# Editing a nanobody against a bacterial CmcI family methyltransferase

A tryptophan stands out in this site on a bacterial CmcI family methyltransferase, heading a Trp-Pro-Asp-Tyr-Gly loop that offers a nanobody rings, a negative charge and backbone hydrogen bonds. Nothing here is measured: every structure and outcome is a prediction.

Target sequence: MSLFQKLRLFRYNYIKNRNLTDIAISNGCDKWGAHFYTPHYESHFESLRNEKIILLEIGIGGYSNINYGGASLRMWKEFFKKGKIYGIDIYDKSKLDEKRIKTFQGSQVDNYFLEKVLKTSGCPDIIIDDGSHINEHIIESFKLLFPKLKNGGIYVVEDVQTSYWPDYGGDSENLDNPDTAINFFKSLVHSLNYQELLIEEYQPTYYDQNIISIQFYHNLIFIYKGSNDEPSNMVINNRILNK

Starting nanobody: EVQLQASGGGLVQAGGSLRLSCAASGRTFNLIRMAWFRQAPGKEREFVTAIGRSGKPLSYTDSVKGRFTISRDNAKNTVYLEMNSLKPEDTAVYYCATTDDPIGPGKVEEEYFNYWGQGTQVTVSS

Here is the predicted structure of the unmutated complex.
Amino acid sequence: MSLFQKLRLFRYNYIKNRNLTDIAISNGCDKWGAHFYTPHYESHFESLRNEKIILLEIGIGGYSNINYGGASLRMWKEFFKKGKIYGIDIYDKSKLDEKRIKTFQGSQVDNYFLEKVLKTSGCPDIIIDDGSHINEHIIESFKLLFPKLKNGGIYVVEDVQTSYWPDYGGDSENLDNPDTAINFFKSLVHSLNYQELLIEEYQPTYYDQNIISIQFYHNLIFIYKGSNDEPSNMVINNRILNK
Amino acid sequence: EVQLQASGGGLVQAGGSLRLSCAASGRTFNLIRMAWFRQAPGKEREFVTAIGRSGKPLSYTDSVKGRFTISRDNAKNTVYLEMNSLKPEDTAVYYCATTDDPIGPGKVEEEYFNYWGQGTQVTVSS
């Protein structure tokens, strides 16, 4: 192989396998620069990069300007080379549709609308809430969409700073306010460990049975869906405890 | 599109009280902050107070602190301004405003509000 052919192959492999931060920059996506999300996303999504995944993102950007937005959808299309990327927004963004990107106009908390979207997209592997950032919408969208996420799928909540901002229904004075998105997701930590609860005749919730990990980063939450059915751990200090 | 209808203005003597209302209609789903502004004759429009979606007042301009109270009923998409101990310098057209654009905390400048009501006149006689 000539030096020229080696250099061409190197450039091809670099472009084809660019990290998500570089893809975000080249697409003008604010998930890097204005925020610092792309390293976390890459850590969680790299194993899916070459798979035929379905990604649904709430929030397309550009707000009421029909000609603006879609930077994150194009970033995802480039990162997931075999992926199908779906976006929803309360504004009509259909002019942003392209090969492997389809947009829908509707509310992130309208179950009828969301069911219609999912009939077109199929069951998502990844759902990202980059929508209104209003606390009650974040919670309701999770309740509507997490059950419809593919088993083994990943649900992501962006811009959790609004859990502390009264404008968005958040609270900085009572950090335990149960109406905030951050506290709703914090409360799901107990679902991870429900097998350890000492409660007679306990009935596991849907989230107890279907959440297998939660990762909190600065303003970003990842929730993994899977069968949470491993039995209670009866081992302490490398010894099995007698019942 | 969002439409705002302000009401409750009128003529009142100094020391009196009024309660203003502003009802939002149309695409109200993403409204995050509601505010009152006022414009006295010959002056620029000024911020009075704002309230977040939580129902917590965000701030009051200094000249109305302790006299005015903002409140919000999200089920009715309505914001209220209770004005007590009114002074002649409170005489103005009072405008309600709101936004569905993302904003950071403490942003109360007019350019951060993209929907405006027609206003209601408050006149305080000495």
């Amino acid at each position: 192989m000539s030096l020229f052919q080696k250099l061409r192959l190197f450039r091809y492999n670099y472009i084809k396998n660019r990290n998500l931060t570089d893809i975000a920059i080249s697409n003008g996506c604010d998930k890097w620069g204005a925020h610092f999300y792309t390293p976390h996303y890459e850590s969680h999504f790299e194993s899916l990069r070459n798979e035929k995944i379905i990604l649904l993102e709430i929030g397309i950007g550009g707000y009421s300007n029909i000609n603006y937005g879609g930077a994150s959808l194009r970033m995802w299309k480039e990162f997931f080379k075999k992926g199908k990327i779906y976006g929803i927004d309360i504004y009509d963004k259909s002019k942003l549709d392209e090969k492997r990107i389809k947009t829908f106009q509707g509310s992130q908390v309208d179950n009828y609308f969301l069911e219609k979207v999912l009939k077109t997209s199929g069951c998502p592997d990844i759902i990202i809430d980059d929508g209104s950032h209003i606390n009650e919408h974040i919670i309701e969208s999770f309740k509507l969409l997490f059950p419809k996420l593919k088993n083994g799928g990943i649900y992501v909540v962006e811009d959790v700073q609004t859990s502390y901002w009264p404008d968005y229904g958040g609270d900085s004075e009572n950090l335990d306010n149960p109406d905030t998105a951050i506290n709703f997701f914090k409360s799901l930590v107990h679902s991870l460990n429900y097998q350890e609860l000492l409660i007679e005749e306990y009935q596991p919730t849907y989230y107890d049975q279907n959440i297998i990990s939660i990762q909190f980063y600065h303003n970003l939450i990842f929730i993994y869906k899977g069968s949470n059915d491993e039995p209670s751990n009866m081992v302490i200090n490398n010894r099995i405890l007698n019942k | 599109e969002v439409q705002l209808q302000a009401s409750g203005g009128g003529l009142v003597q100094a020391g009196g009280s009024l309660r203003l209302s502003c009802a939002a209609s149309g695409r109200t789903f993403n409204l995050i902050r509601m505010a009152w502004f006022r414009q006295a004759p010959g002056k620029e429009r000024e911020f009075v107070t704002a309230i977040g979606r939580s129902g917590k007042p965000l701030s009051y301009t200094d000249s109305v602190k302790g006299r005015f109270t903002i409140s919000r009923d999200n089920a009715k998409n309505t914001v209220y301004l209770e004005m007590n101990s009114l002074k002649p310098e409170d005489t103005a057209v009072y405008y309600c405003a709101t936004t569905d654009d993302p904003i950071g905390p403490g942003k109360v400048e007019e350019e951060y509000f993209n929907y405006w009501g027609q206003g209601t006149q408050v006149t305080v006689s000495s």

Numbering runs sequentially along each chain, not by an antibody scheme. At the start, the binder's CDR2 lies along target Pro166 to Gly169, CDR1 spans from target Ile90 and Tyr91 to Asp167, and CDR3 reaches target Tyr63, Tyr91, Trp165 and Tyr168. All edits are to the binder, and each design is made from and compared with the best design so far.

## Design 1: Leu31Pro/Ser54Ala

Leu31 only grazes target Ile134, while Ser54 touches target Pro166 and Gly169 and shares a backbone hydrogen bond with Pro166. When introduced into this binder, the pair greatly impairs predicted binding. No reliable complex emerges, so contacts cannot explain the loss, though proline may distort CDR1.

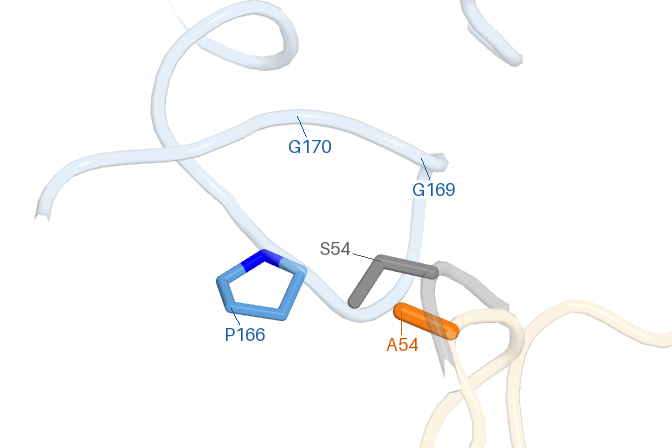
Ser54Ala beside target Pro166 and Gly169, with the old side chain gray, the new one orange and target residues blue. Dashes in these pictures mark polar contacts in a single prediction; the discussion ignores those that don't recur across predictions.

## Design 2: Ile32Val/Ser54Thr

Ile32 rests against target Ile134 and Tyr168, and Ser54 against Pro166 and Gly169. These edits probably leave the binder holding the target far less tightly, according to the prediction. Both look conservative, and without a dependable bound structure the cause stays open.

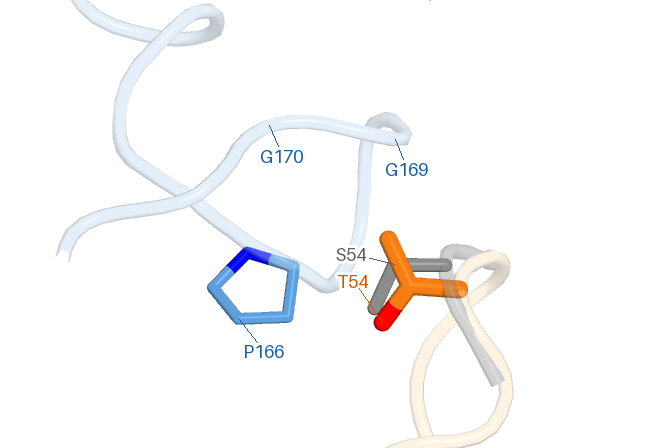
Ser54Thr next to target Pro166, Gly169 and Gly170.

## Design 3: Ile32Leu/Ser54Arg

Here the side chain against target Ile134 and Tyr168 moves its branch, and the serine by Pro166 becomes long and charged. Per the computation, this appears to compromise binding. The binder's placement is again uncertain. Every Ser54 replacement comes with a second edit, so that position cannot be blamed alone.

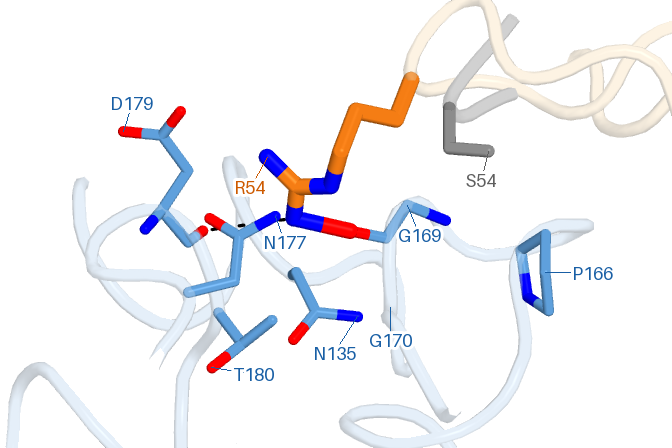
Ser54Arg among target residues including Asn135, Pro166, Gly169 and Asp179.

## Design 4: Gly52Ser/Leu58Pro

Gly52 brushes target Pro166 and Asp167, and Leu58 leans on Pro166. The variant shows reduced predicted binding, so the starting nanobody remains the best design so far. There are no trustworthy contacts to read, but serine could crowd the target loop, and proline could disturb the binder's backbone.

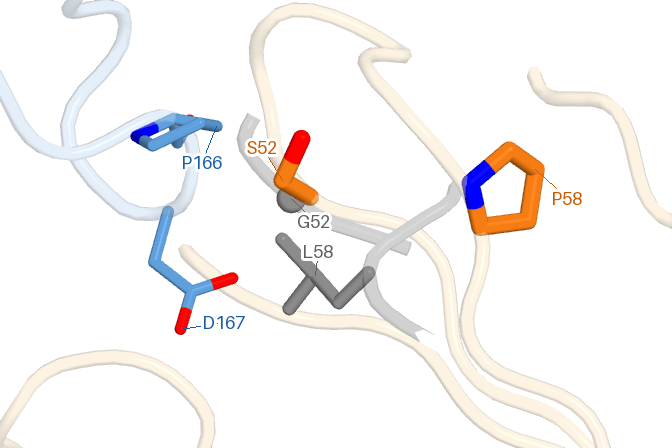
Gly52Ser/Leu58Pro beside target Pro166 and Asp167.

## Design 5: Arg33Lys/Arg53His

Arg33 forms a salt bridge with target Asp167. Arg53 forms another with target Glu136, lies against Ile134 and Tyr168, and bonds backbone to backbone with Pro166 and Asp167. Per the model, the pair probably boosts affinity by a large margin, and both edits carry forward.

Lys33 keeps its salt bridge, while His53 keeps the packing and backbone bonds but gives up the Glu136 bridge. In CDR1, Phe29 trades target Val109 and His137 packing for Ser107, Asn30 gains target Ser132, and Ile32 gains target Asp167. Shorter side chains may let the loops settle better, though neither edit is tested alone.

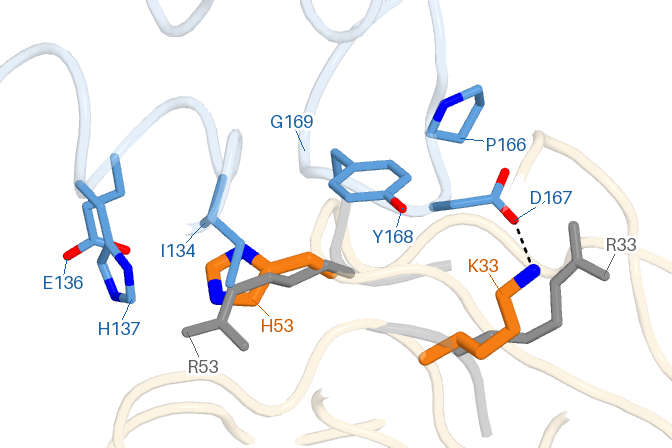
Arg33Lys/Arg53His with target Ile134, Glu136, Asp167 and Tyr168.

## Design 6: Asn30Ile/His53Arg

Asn30 contacts target Ile90 and Ser132, and His53 sits against Ile134 and Tyr168. Now, when it comes to this pair, predicted binding gets much worse. No credible complex results. Since the starting design has a defined interface with Arg53, the branched, nonpolar Ile30 may share the blame.

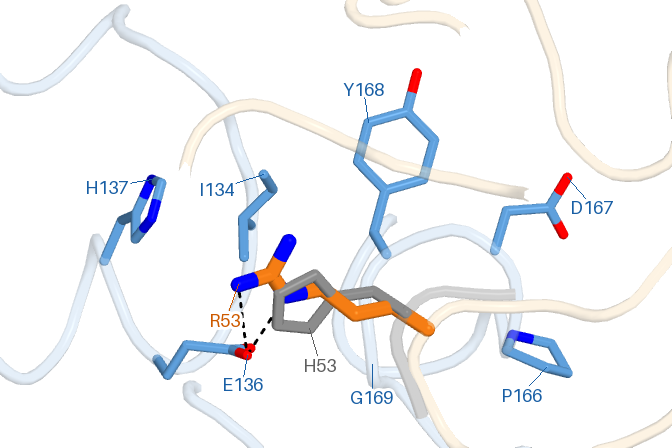
His53Arg near target Ile134, Glu136 and Tyr168.

## Design 7: Lys33Tyr/Pro102Met

Lys33 pairs with target Asp167, and Pro102 in CDR3 touches target Tyr63. Introduced together, these edits severely impair modelled binding. The binder cannot be placed reliably. Tyrosine cannot make the lysine's salt bridge, which is a plausible but unproven cause.

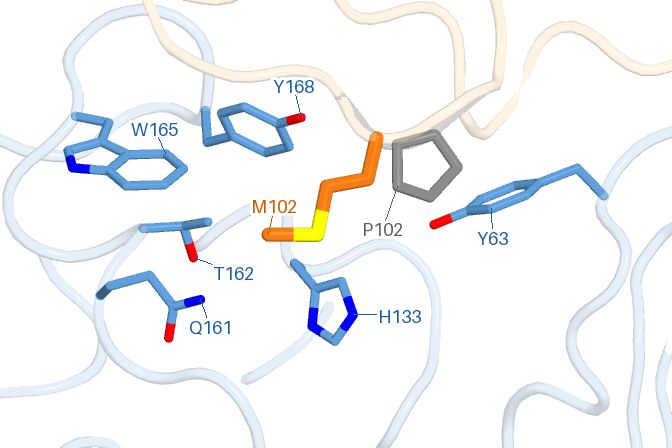
Pro102Met with target Tyr63, His133, Trp165 and Tyr168.

## Design 8: Asp101Glu/Pro102Tyr

Asp101 and Pro102 both lie against target Tyr63. The prediction is that these edits probably leave the binder holding on more tightly, and both are kept.

Glu101 still touches Tyr63. Tyr102 bonds to Tyr63 through its backbone, nestles against target His133, Trp165 and Tyr168, and hydrogen bonds to Gln161. A ring with a polar tip seems well suited to this aromatic pocket, and the design gains even though Ser54 loses its backbone bond to target Pro166. Glu101 may also contribute.

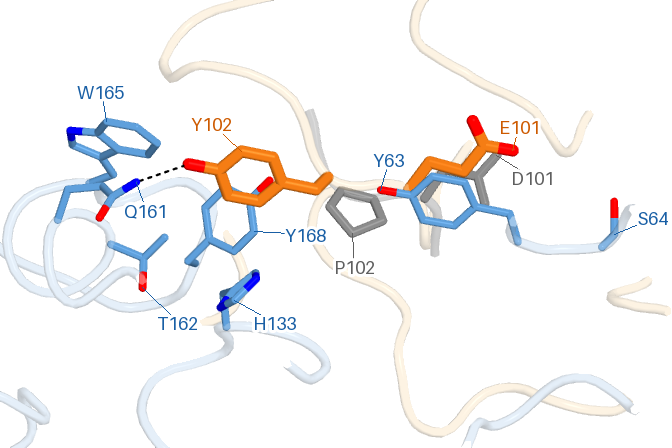
Asp101Glu/Pro102Tyr with target Tyr63, His133, Gln161, Trp165 and Tyr168.

## Design 9: Phe29Ser/Ile103Val

Phe29 touches target Ser107 and makes a backbone hydrogen bond to His137, and Ile103 makes one to target Tyr168. Per the computation, the pair appears to boost binding, making this the best design so far.

Ser29 and Val103 retain those bonds, and the Ser107 contact goes. These positions may work mainly through their backbones, but the contacts do not explain the gain.

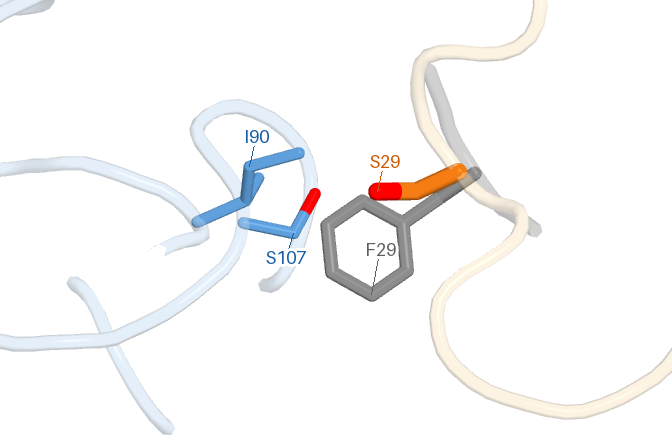
Phe29Ser near target Ile90 and Ser107.

## Design 10: Leu31Asn/Tyr102Gly

Leu31 skims target Ile134, and Tyr102 occupies the aromatic pocket. This variant shows reduced computed binding. Asn31 remains peripheral, while Gly102 keeps only the backbone bond to target Tyr63, and Asn30 loses target Ser132. The emptied pocket is the likeliest cost.

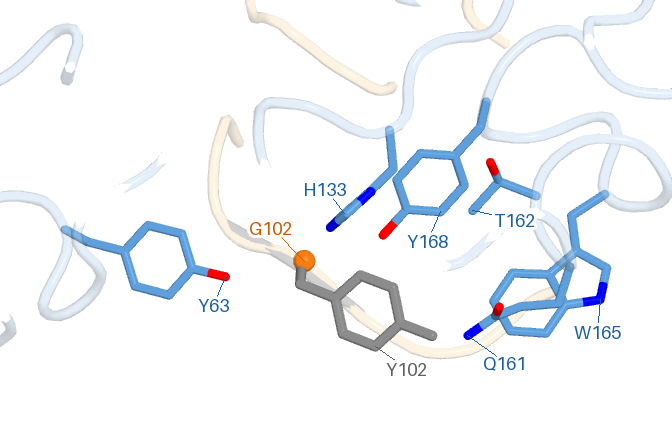
Tyr102Gly with target Tyr63, His133, Gln161, Trp165 and Tyr168.

## Design 11: Gly52Tyr/Tyr102Met

Gly52 makes only glancing contact with target Pro166 and Asp167, whereas Tyr102 meets the pocket's rings and Gln161. Per the model, the pair probably lowers affinity sharply.

Met102 reaches target His133 and Asp159 but misses Trp165, Tyr168 and Gln161. Tyr52 presses on Pro166 and Asp167, and Asp167 loses its packing with binder Ile32 and Lys33 and its backbone bond with His53. His53 gains a hydrogen bond to target Glu136, apparently too little to offset a crowded loop and a poorly filled pocket.

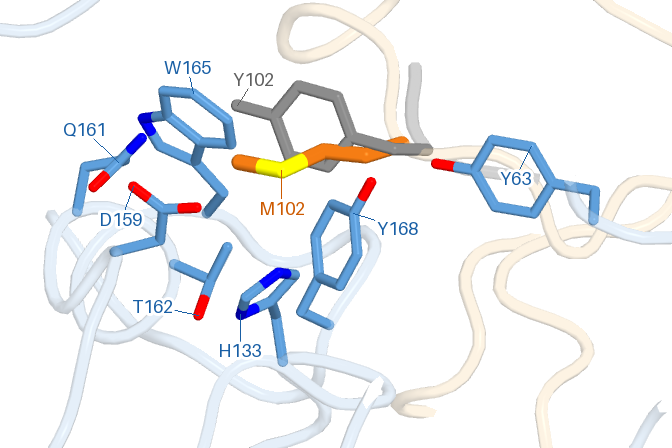
Tyr102Met with target His133, Asp159, Gln161, Trp165 and Tyr168.

## Design 12: Gly52Arg/Glu101Val

Gly52 sits just within reach of target Pro166 and Asp167, and Glu101 rests on target Tyr63. When it comes to these edits, predicted binding gets far worse.

Val101 keeps the Tyr63 contact, and Arg52 even adds a salt bridge to Asp167. However, His53 again trades its Asp167 backbone bond for a bond to Glu136, Lys33 loses its Asp167 packing, and Ile32 loses target Ile134. The resemblance to Tyr52 suggests that bulk here displaces the neighbours.

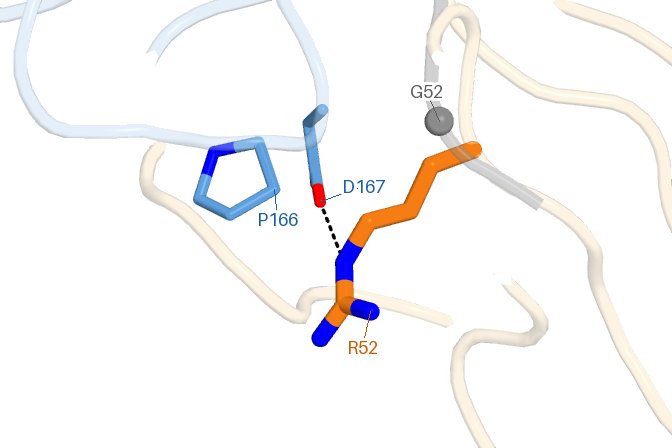
Gly52Arg beside target Pro166 and Asp167.

## Design 13: Ile32Leu/Tyr102Ser

Ile32 touches target Ile134, Asp167 and Tyr168, and Tyr102 lies against His133, Trp165 and Tyr168. When introduced into this binder, the pair is predicted to impair binding greatly.

Ser102 keeps the backbone bond to target Tyr63 and hydrogen bonds to Tyr168, but a hydroxyl without the ring seems unable to fill the pocket. Leu32 also loses Asp167, and binder Asp100 loses its packing against target Tyr91.

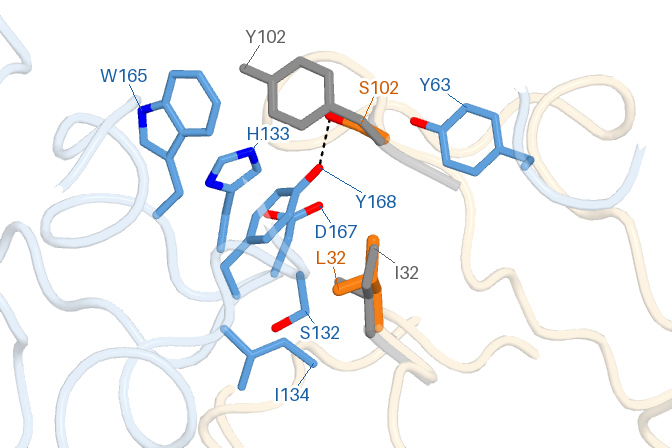
Ile32Leu/Tyr102Ser with target His133, Ile134, Trp165, Asp167 and Tyr168.

## Design 14: His53Arg/Val103Ile

Both edits restore starting residues. His53 contacts target Ile134, Glu136 and Tyr168, and Val103 has a backbone bond to Tyr168. In the model, the pair probably leaves the binder attached far less tightly.

Ile103 keeps its bond, Arg53 regains the Glu136 salt bridge, and Ser54 recovers target Pro166. Yet binder Arg27, Asn30 and Asp100 lose packing with target Ile90, Ser132 and Tyr91, respectively. Arginine may win local contacts at the expense of the site's other side, though Ile103 could matter too.

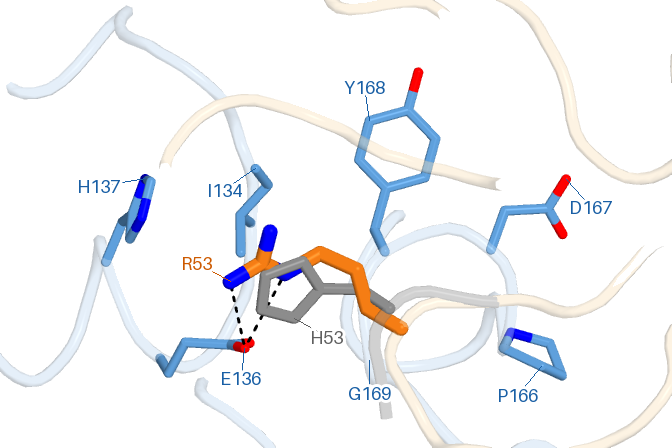
His53Arg with target Ile134, Glu136, Pro166, Asp167 and Tyr168.

## Design 15: Asp100Met/Pro105Met

Asp100 touches and hydrogen bonds to target Tyr91, and Pro105 lies on target Trp165. Per the computation, the pair appears to compromise binding badly.

Met100 touches Ile90 and Tyr91 without the hydrogen bond, and Met105 still meets Trp165. Binder Tyr115 also loses its bond to Tyr91, while Arg27 and Asn30 lose packing with target Ile90 and Ser132. New bonds from His53 to target Glu136 and from Gly104 to target Tyr168 do not compensate. The polar network around Tyr91 may matter, as may proline's rigidity.

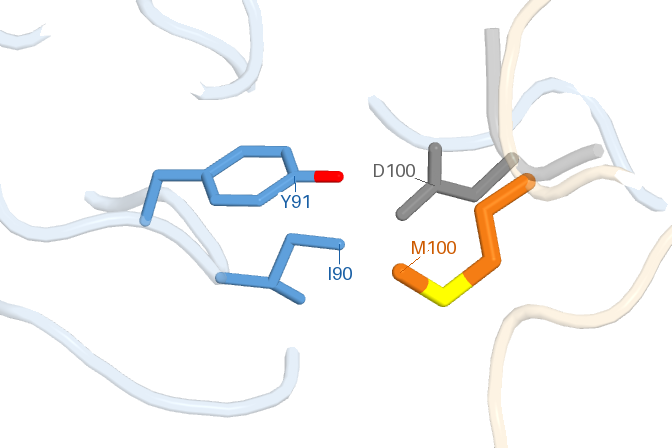
Asp100Met beside target Ile90 and Tyr91.

## The resulting nanobody and what the target wants

The overall best is design 9, which carries Phe29Ser/Arg33Lys/Arg53His/Asp101Glu/Pro102Tyr/Ile103Val. It is predicted to bind far better than the start, with a confidently modelled interface.

Final sequence: EVQLQASGGGLVQAGGSLRLSCAASGRTSNLIKMAWFRQAPGKEREFVTAIGHSGKPLSYTDSVKGRFTISRDNAKNTVYLEMNSLKPEDTAVYYCATTDEYVGPGKVEEEYFNYWGQGTQVTVSS

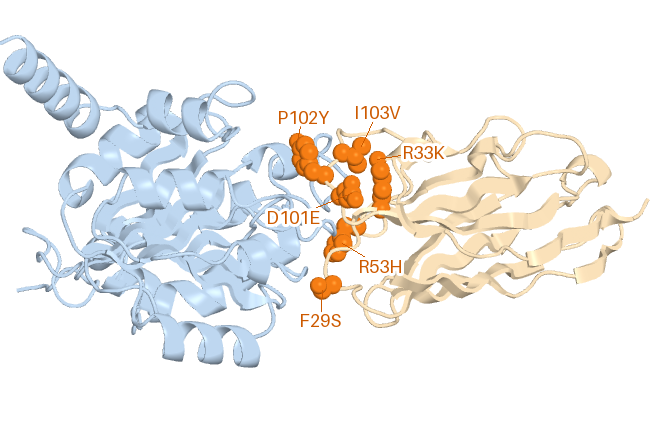
The whole final complex, with the target pale blue, the binder pale orange and side chains that differ from the start as orange spheres.

Because edits come in pairs, preferences at single positions are inferences. The predictions favor tyrosine at binder position 102, with its ring against target His133, Trp165 and Tyr168 and a hydrogen bond to Gln161. Along the target's Pro166 to Tyr168 stretch, they favor hydrophobic Ile32, positive Lys33 facing Asp167, tiny Gly52 and a compact His53 that pairs backbones with the loop. They also favor polar Asp100 at target Tyr91 and Pro105 against Trp165, while smaller side chains suffice at binder positions 29 and 103.

They disfavor bulk at binder position 52, a return to arginine at 53, small or flexible replacements for Tyr102 and, more tentatively, new prolines in CDR1 or CDR2. An added salt bridge is not expected to help if it costs the surrounding fit.